# Side-chain substitutions in a minibinder against a DUF3782 protein

The target is a DUF3782 domain-containing protein from Bacteroidota, possibly one domain of it: MDDQNSRVEEPQASYGQPLSFDKVWLMFQETNKQFKETDKQFKETDKQFKETDNLIKELSKKADKRSAETERRFRETDKKMKMLHDLFVTQWGKLMETLVEGDLIKLLNSRGIDVHQTSQRVSGSYDGNPYEFDIIAVNGKEVVIVEVKTTLRVKDVTKFIEKLSLAKVWMPELSNKDIYGAVAYLTANSDSHIMSAKKGLFVIRATGSSASVTNKADFKPARF

The starting design is an 84-residue minibinder: MSRKERAIEDIDGLIDIINEMQETTADYMDILAERMKRLEKQGKTDSDEYKYLKRVYEERVENQEDFDDAKKELRKQKRKLEAS

A model of the two together, with the target as the first chain:
């Protein structure tokens, strides 16, 4: 409707007088044309705002859907990893039991500790605090407590030595026995297996068909 | 079942669990990489979020190497059992 490039020029010979009919007519035509242009501009501006608003809503909806999917995938991955961690710990315990069952007695006897019996996952409570030992091997005078770790770290060795120092407190039935410690591991970080031996622990490494004690032949275990 | 056969079965079970752990880790790394790719396209590789995701991703690469090493050791032990 509106065509700003087609504005009617005022004829100078006919319209040089103020307030003549011709002048009023041209003012009316120009005013009406400007009104139509203003109306067209408002409609176009409203249309552009509406299209922009819809785009923002769609982008926001798509981002929300993507965030929810990512969070679902994170929760599923975390749950599966926790389950697999628990299965790994269980399966490792089975392998360690298989490798050392029947051989732990022979291994310790070869190092001068004549144990006769093994027990696994010995747990209890002392003064409201739970405790657990992975493997205990015994005779009438001596106890060897074995800590099993998939990856042996220095902090694991330190923590285990603390547990050994409290074993007679937690288990008074051990009070008349000499307590020795051992660590059993698949891999070791930061020479933690060497530290274990220096601290007077037996060091047991999983090997081919069985576990083996890797301490030097003249090793003497610490008493705890 | 013999102690040798039982040990071989337990080793195979551990390798299977490690394989599943590596698959699960790879799924997590894919999620991280997808987000990082979007940030790269937006020119936001200097953002705190991008730097965090890159660090977490690289830590998962190290985990995958550790899993590979654990499997290599388990396979070595299995071969010794099979040869004895």
């Amino acid at each position: 409707m509106d065509d700003q490039n087609s504005r009617v020029e005022e004829p100078q010979a006919s319209y040089g007088q103020p307030l003549s009919f011709d002048k009023v007519w041209l003012m009316f035509q120009e005013t009406n044309k400007q009104f139509k242009e203003t109306d067209k501009q408002f409609k176009e501006t409203d249309k552009q705002f509406k299209e922009t608003d819809n785009l923002i809503k769609e982008l926001s909806k798509k981002a929300d859907k993507r965030s929810a999917e990512t969070e679902r995938r994170f929760r599923e991955t975390d749950k599966k990893m926790k389950m697999l961690h628990d299965l790994f710990v269980t399966q490792w315990g089975k392998l360690m039991e298989t490798l050392v069952e029947g051989d732990l007695i022979k291994l310790l006897n070869s190092r001068g500790i004549d144990v006769h019996q093994t027990s696994q996952r010995v747990s209890g409570s002392y003064d409201g605090n739970p405790y657990e030992f992975d493997i205990i091997a015994v005779n009438g005078k001596e106890v060897v407590i074995v800590e099993v770790k998939t990856t042996l770290r220095v902090k694991d060795v330190t923590k285990f030595i603390e547990k050994l120092s409290l074993a007679k407190v937690w288990m008074p039935e051990l009070s008349n026995k000499d307590i020795y410690g051992a660590v059993a591991y698949l891999t070791a970080n930061s020479d933690s297996h060497i530290m274990s031996a220096k601290k007077g622990l037996f060091v047991i490494r999983a090997t081919g068909s069985s576990a083996s004690v890797t301490n030097k032949a003249d090793f003497k275990p610490a008493r705890f | 079942m013999s102690r040798k056969e039982r040990a071989i079965e337990d080793i195979d079970g551990l390798i299977d669990i490690i394989n599943e752990m590596q698959e699960t880790t790879a799924d997590y790394m894919d999620i991280l990489a997808e987000r990082m790719k979007r940030l790269e396209k937006q020119g936001k590789t200097d953002s705190d979020e991008y730097k965090y995701l890159k660090r977490v991703y690289e830590e998962r690469v190290e985990n995958q190497e550790d899993f590979d090493d654990a499997k290599k050791e388990l396979r070595k032990q299995k071969r010794k059992l099979e040869a004895s």

The binder initially lays its first helix along a helical stretch of the target. Binder I11, L14, I17, I18 and M21 cover a hydrophobic patch formed by target L84, L87, F88, W92 and L95. On either side, binder R6, E20 and E34 form salt bridges with target E101, K80 and R73, respectively. All structures and binding effects here are computed, not measured.

## I17->M

I17->M is a large predicted loss for binding. Binder I17 rests against target L87, F88 and Q91, whereas the mutant cannot be placed reliably. A compact, branched side chain may fit this patch better than flexible methionine.

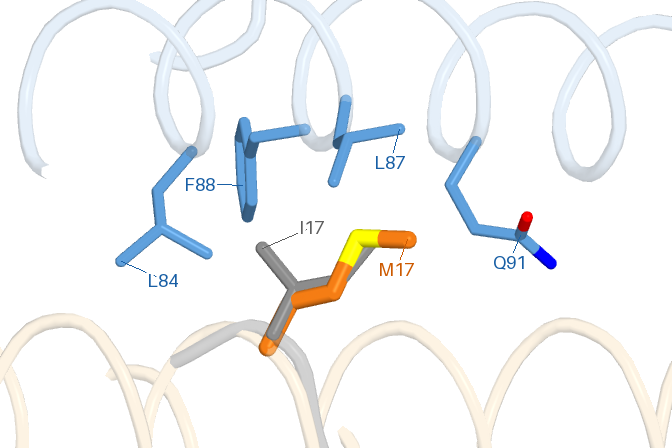
I17->M on the earlier pose, with the old side chain gray, the new one orange, and target L84, L87, F88 and Q91 blue. Dashes in these pictures mark polar contacts in a single prediction; the text counts only contacts that most of the models share.

## E20->V

The computed verdict on E20->V is reduced binding. Binder E20 pairs with target K80 and touches L84. Valine cannot form that salt bridge, a plausible cost, although the mutant's pose is uncertain.

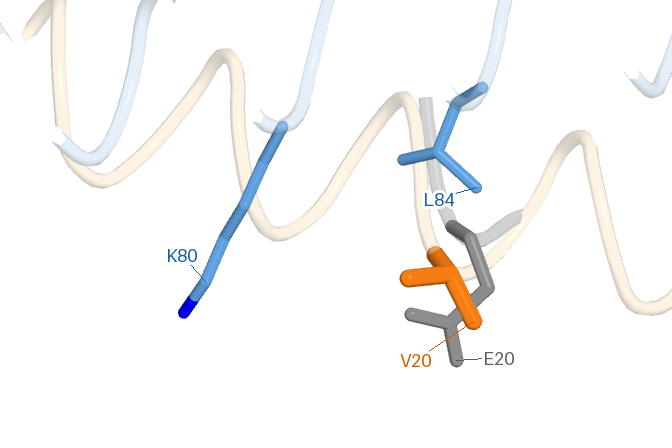
E20->V beside target K80 and L84.

## E9->L/L14->Y

Against the current lead, still the starting design, E9->L/L14->Y is predicted to be equivalent and is not kept. Binder L14 sits among target F88, Q91, W92 and L95, while Y14, in a different pose, meets target W25 and F42 and hydrogen-bonds to D39. Binder position 9 loses a marginal contact with target Q91. Similar outcomes can thus conceal different interfaces.

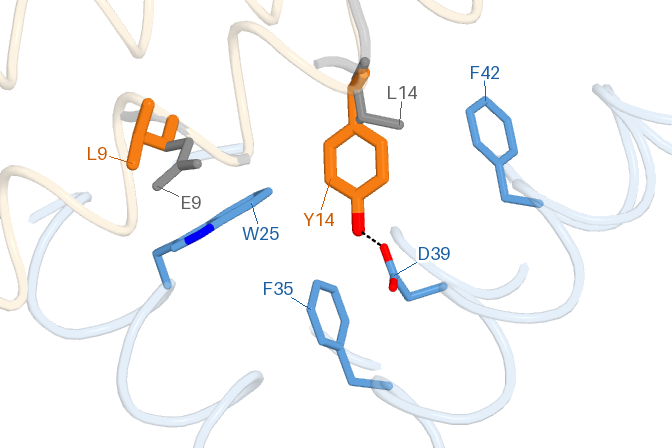
E9->L/L14->Y in the new pose, with target W25, F35, D39 and F42.

## T24->N

With T24->N, the binder is expected to grip the target far less well. Binder T24 nestles against target T77, K80 and M81, and no dependable pose emerges with asparagine. The more polar amide may be a poor substitute for threonine's methyl group.

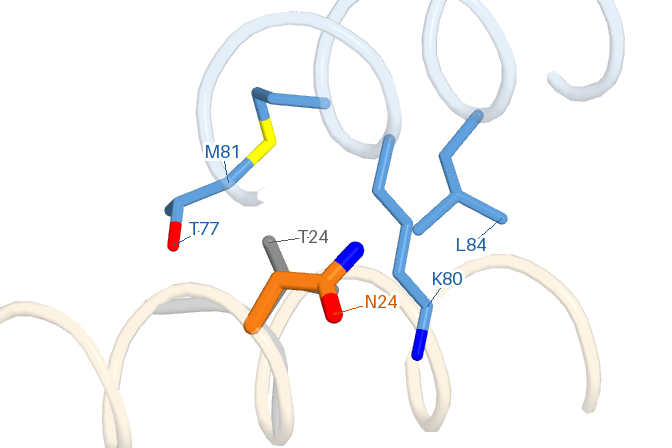
T24->N on the earlier pose, with target T77, K80, M81 and L84.

## E20->Y

Predicted affinity for E20->Y is compromised, and the mutant's placement is unresolved. Like valine, tyrosine removes the charge that pairs with target K80. Two such different shapes both falling short suggests that the carboxylate matters.

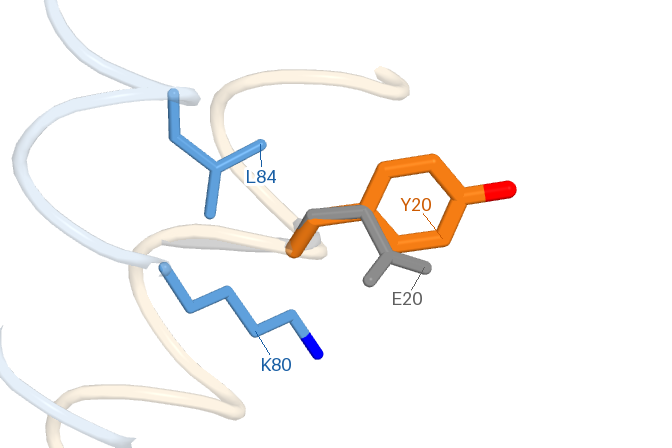
E20->Y on the earlier pose, with target K80 and L84.

## A70->I

Carrying A70->I, the design is predicted to bind far more readily and becomes the current lead. Binder A70, on the second helix, has no consistent partner, whereas isoleucine reaches target M27 and F28. The pose shifts: binder I11, I17 and I18 gain target F21, L84 and F28, respectively, while binder D10 leaves target K94 and binder L14 leaves target L95. The benefit probably comes from burying another hydrophobic surface.

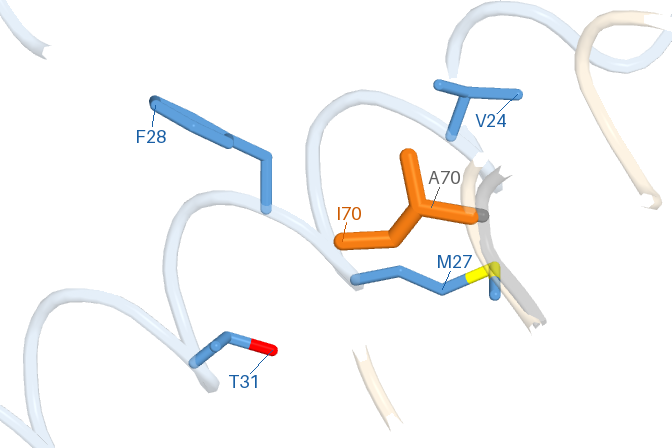
A70->I in the new pose, with target V24, M27, F28 and T31.

## A7->W/I11->F

A7->W/I11->F is a large loss for modelled binding. Binder A7 grazes target L95, T98 and L99, and binder I11 lies against target F21 and L95. The mutant has no clear placement. The aromatic rings may crowd this region, but neither can be blamed individually.

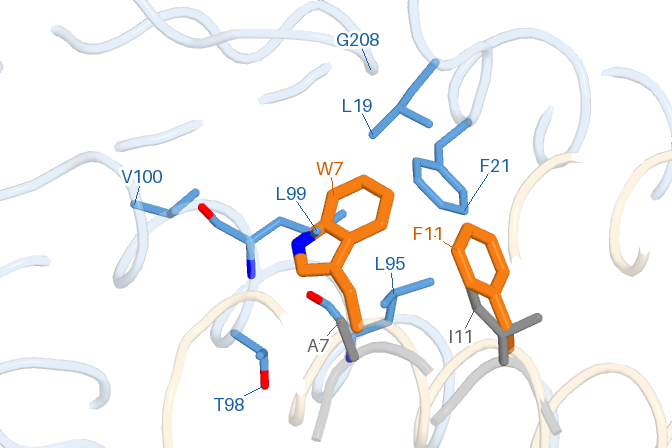
A7->W/I11->F on the earlier pose, with target L19, F21, L95, T98, L99, V100 and G208.

## R3->Y/Q77->M

The verdict on R3->Y/Q77->M is improved predicted binding, and both mutations are carried forward. Binder position 3 keeps target G102 but gives up E101. Binder position 77 stays against target S20 and F21, losing L19 and a hydrogen bond to the S20 backbone. Methionine may suit these partly hydrophobic surroundings, but the contact changes, all losses, do not explain the gain.

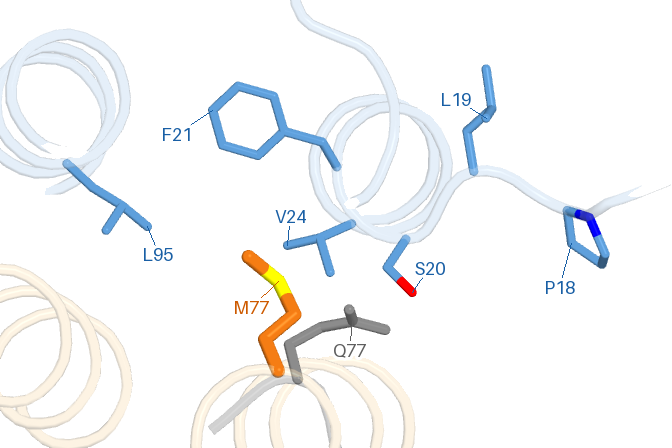
Q77->M with target P18, L19, S20, F21, V24 and L95.

## A7->E

Relative to the current lead, A7->E is computed to bind far more weakly, with no trustworthy pose. Glutamate would bring bulk and charge to where alanine just brushes target L95, T98 and L99. Together with the earlier tryptophan mutant, this suggests that binder position 7 should stay small.

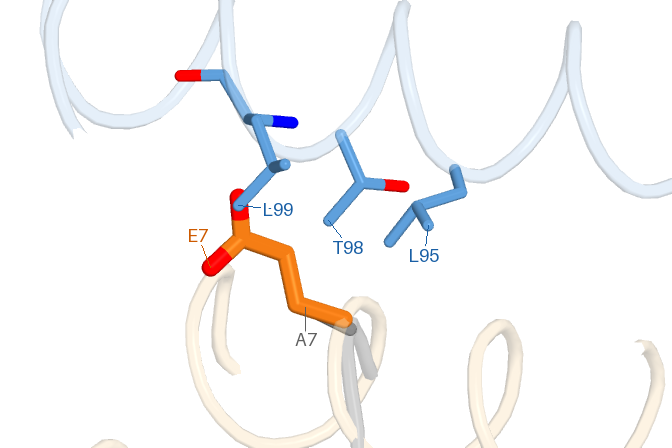
A7->E on the earlier pose, with target L95, T98 and L99.

## T25->I/D69->E

With T25->I/D69->E, the modelled grip is about the same, and the current lead stands. Binder I25 keeps target F35 and adds M81, while binder E69 settles against target M27, which aspartate only skims. Extra contacts do not necessarily improve a design.

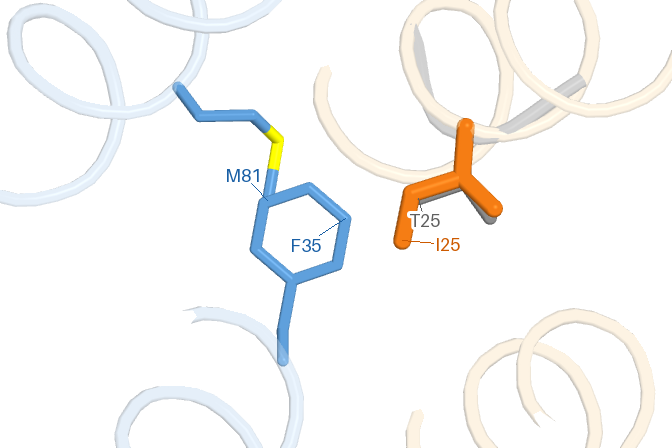
T25->I with target F35 and M81.

## E20->R/N63->G

Computed affinity for E20->R/N63->G is compromised. Binder R20 touches target L84, as E20 does in the current lead. The pose shifts, and binder position 63 trades faint contacts with target T31, Q34 and F35 for one with Q41. Charge reversal or glycine's tendency to destabilize helices could be responsible.

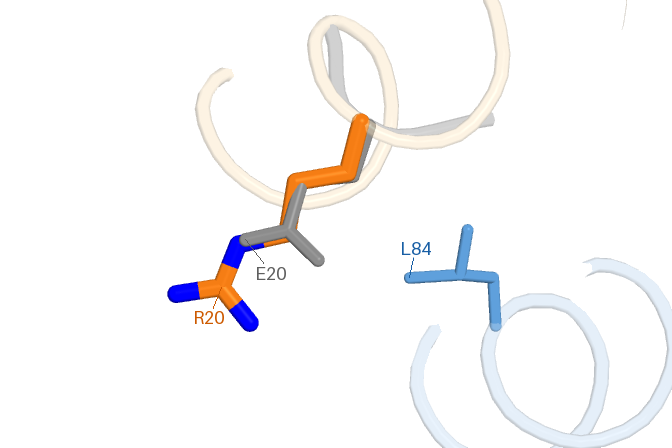
E20->R in the new pose, with target L84.

## Y52->L/E73->R

Bearing Y52->L/E73->R, the design is expected to bind more readily and becomes the current lead. Binder Y52 contacts target F42, T45 and F49 and hydrogen-bonds to the backbone of Q41 and F42. In a shifted pose, leucine lies further along, against target F49, T52 and D53.

Binder position 73 exchanges a salt bridge with target K23 for one with E30, also touching T31 and hydrogen-bonding to Q34. Both side chains appear suited to the new alignment of the helices, and their contributions cannot be separated.

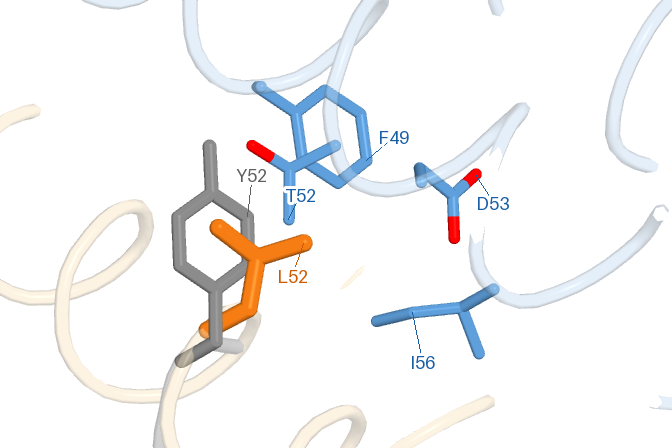
Y52->L in the new pose, with target F49, T52, D53 and I56.

## T25->M

T25->M is predicted to be binding-neutral and is not retained. Methionine keeps threonine's contact with target F42 and adds M81, but binder M21 loses target F35 and H85. The changes may offset each other, and position 25 again appears tolerant.

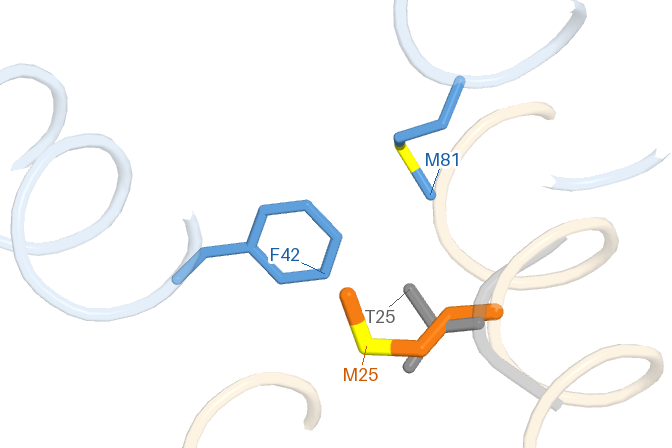
T25->M with target F42 and M81.

## Y3->R

The modelled verdict on Y3->R is essentially unchanged binding, so tyrosine stays. The restored arginine leaves target G102, forms a salt bridge with E101, touches F21 and hydrogen-bonds to T118. This hints that Q77->M supplied the earlier joint gain, although the pose has since shifted.

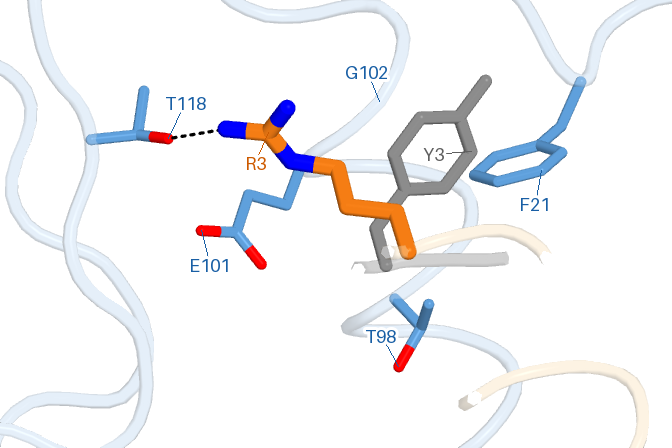
Y3->R with target F21, T98, E101, G102 and T118.

## D10->W/M77->G

Compared with the current lead, D10->W/M77->G is far weaker in predicted binding. Binder D10 hydrogen-bonds to target Q91 and T98, whereas tryptophan lies against target L84, F88 and Q91 in a different pose. Glycine forfeits methionine's contacts with target V24, M27 and F28. Either loss could account for the decline.

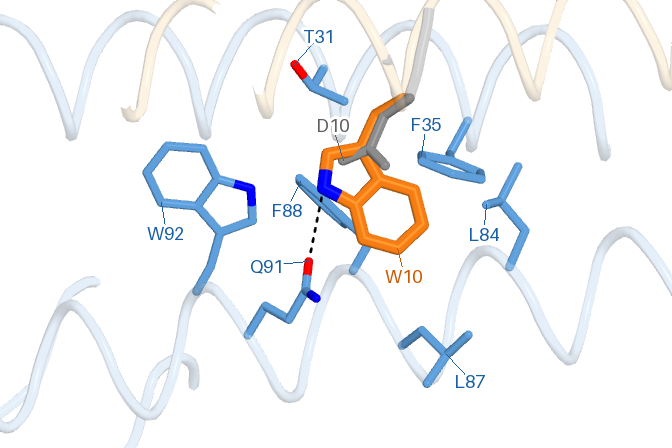
D10->W in the new pose, with target residues including L84, F88 and Q91.

## R6->S/I70->F

With R6->S/I70->F, the computed grip is far worse. Serine loses arginine's salt bridge to target E101 and hydrogen bond to Q120. The binder docks differently, and its position 70 moves from target Q34 and F35 to E37, T38 and Q41. The missing polar anchor, the larger ring or both may be responsible.

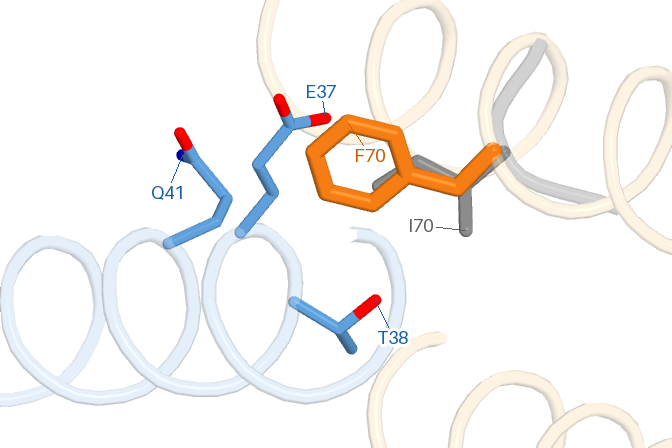
I70->F in the new pose, with target E37, T38 and Q41.

## R60->A

Expected affinity for R60->A is severely compromised. Binder R60 lies against target F42 and T45, whereas alanine meets target W92 in another pose. Arginine's long side chain probably helps hold the alignment through packing, even without a salt bridge to the target.

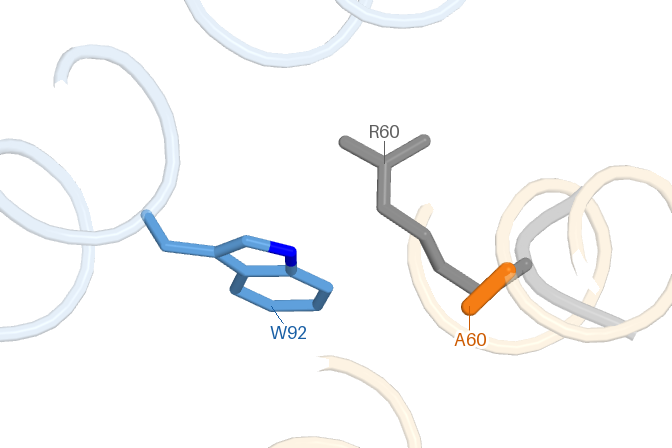
R60->A in the new pose, with target W92.

## R60->K

Given R60->K, the design is predicted to bind far less readily. Lysine hydrogen-bonds to target T45 and Q48 but loses F42, again in a different pose. Positive charge alone seems insufficient, and both substitutions at this position point to a role for arginine's flat guanidinium group.

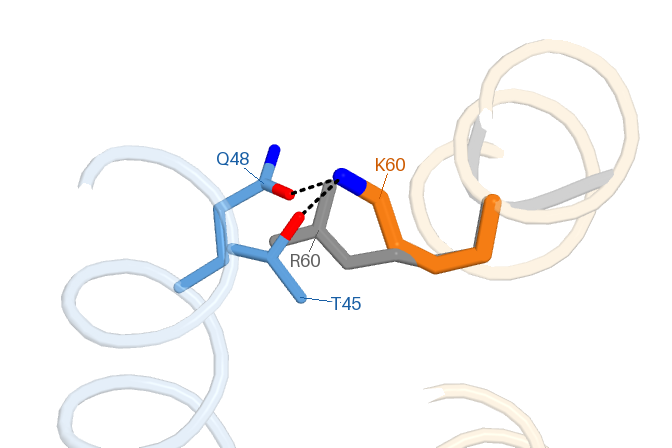
R60->K in the new pose, with target T45 and Q48.

## R3->Y/Y52->L/A70->I/E73->R/Q77->M

The best design overall, predicted to bind far better than the start, combines these mutations: MSYKERAIEDIDGLIDIINEMQETTADYMDILAERMKRLEKQGKTDSDEYKLLKRVYEERVENQEDFDDIKKRLRKMKRKLEAS

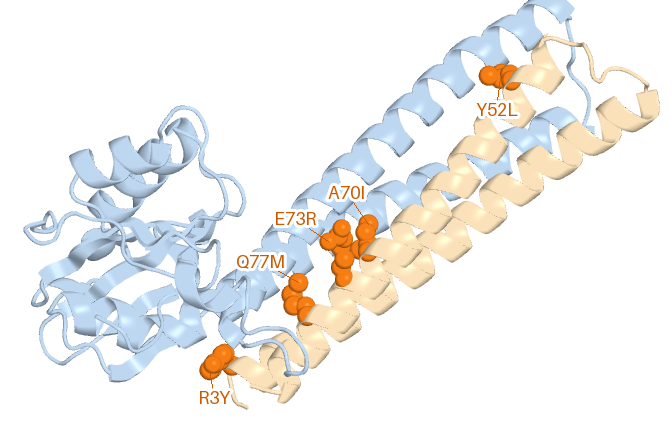
The final complex, with the target pale blue, the binder pale orange and side chains that differ from the start as orange spheres.

The predictions favor a binder that engages this target with both helices. On the first, hydrophobic I11, L14, I17, I18 and M21 cover the target surface from M81 to L95, with compact binder T24 alongside. Polar anchors flank this core: binder R6 pairs with target E101, binder D10 with target Q91 and T98, and binder E34 and R35 with target R73 and D53. Glutamate fares best at binder position 20, although its original salt bridge is gone.

On the second helix, the favored design has medium-sized hydrophobic side chains: binder L52 against target F49, binder I70 against target F35, and binder M77 against target V24, M27 and F28. Of these, only I70 has a gain isolated by a single mutation. Arginine suits binder position 60, beside target F42, and appears to suit position 73, opposite target E30.

Binder positions 3 and 25 tolerate the alternatives tried. The predictions argue against bulk or charge at position 7, methionine at 17, asparagine at 24, and replacing E20 or R60. Less specifically, the paired mutants caution against stripping the side chains at 6, 63 and 77 or introducing large aromatics at 10, 11 and 70.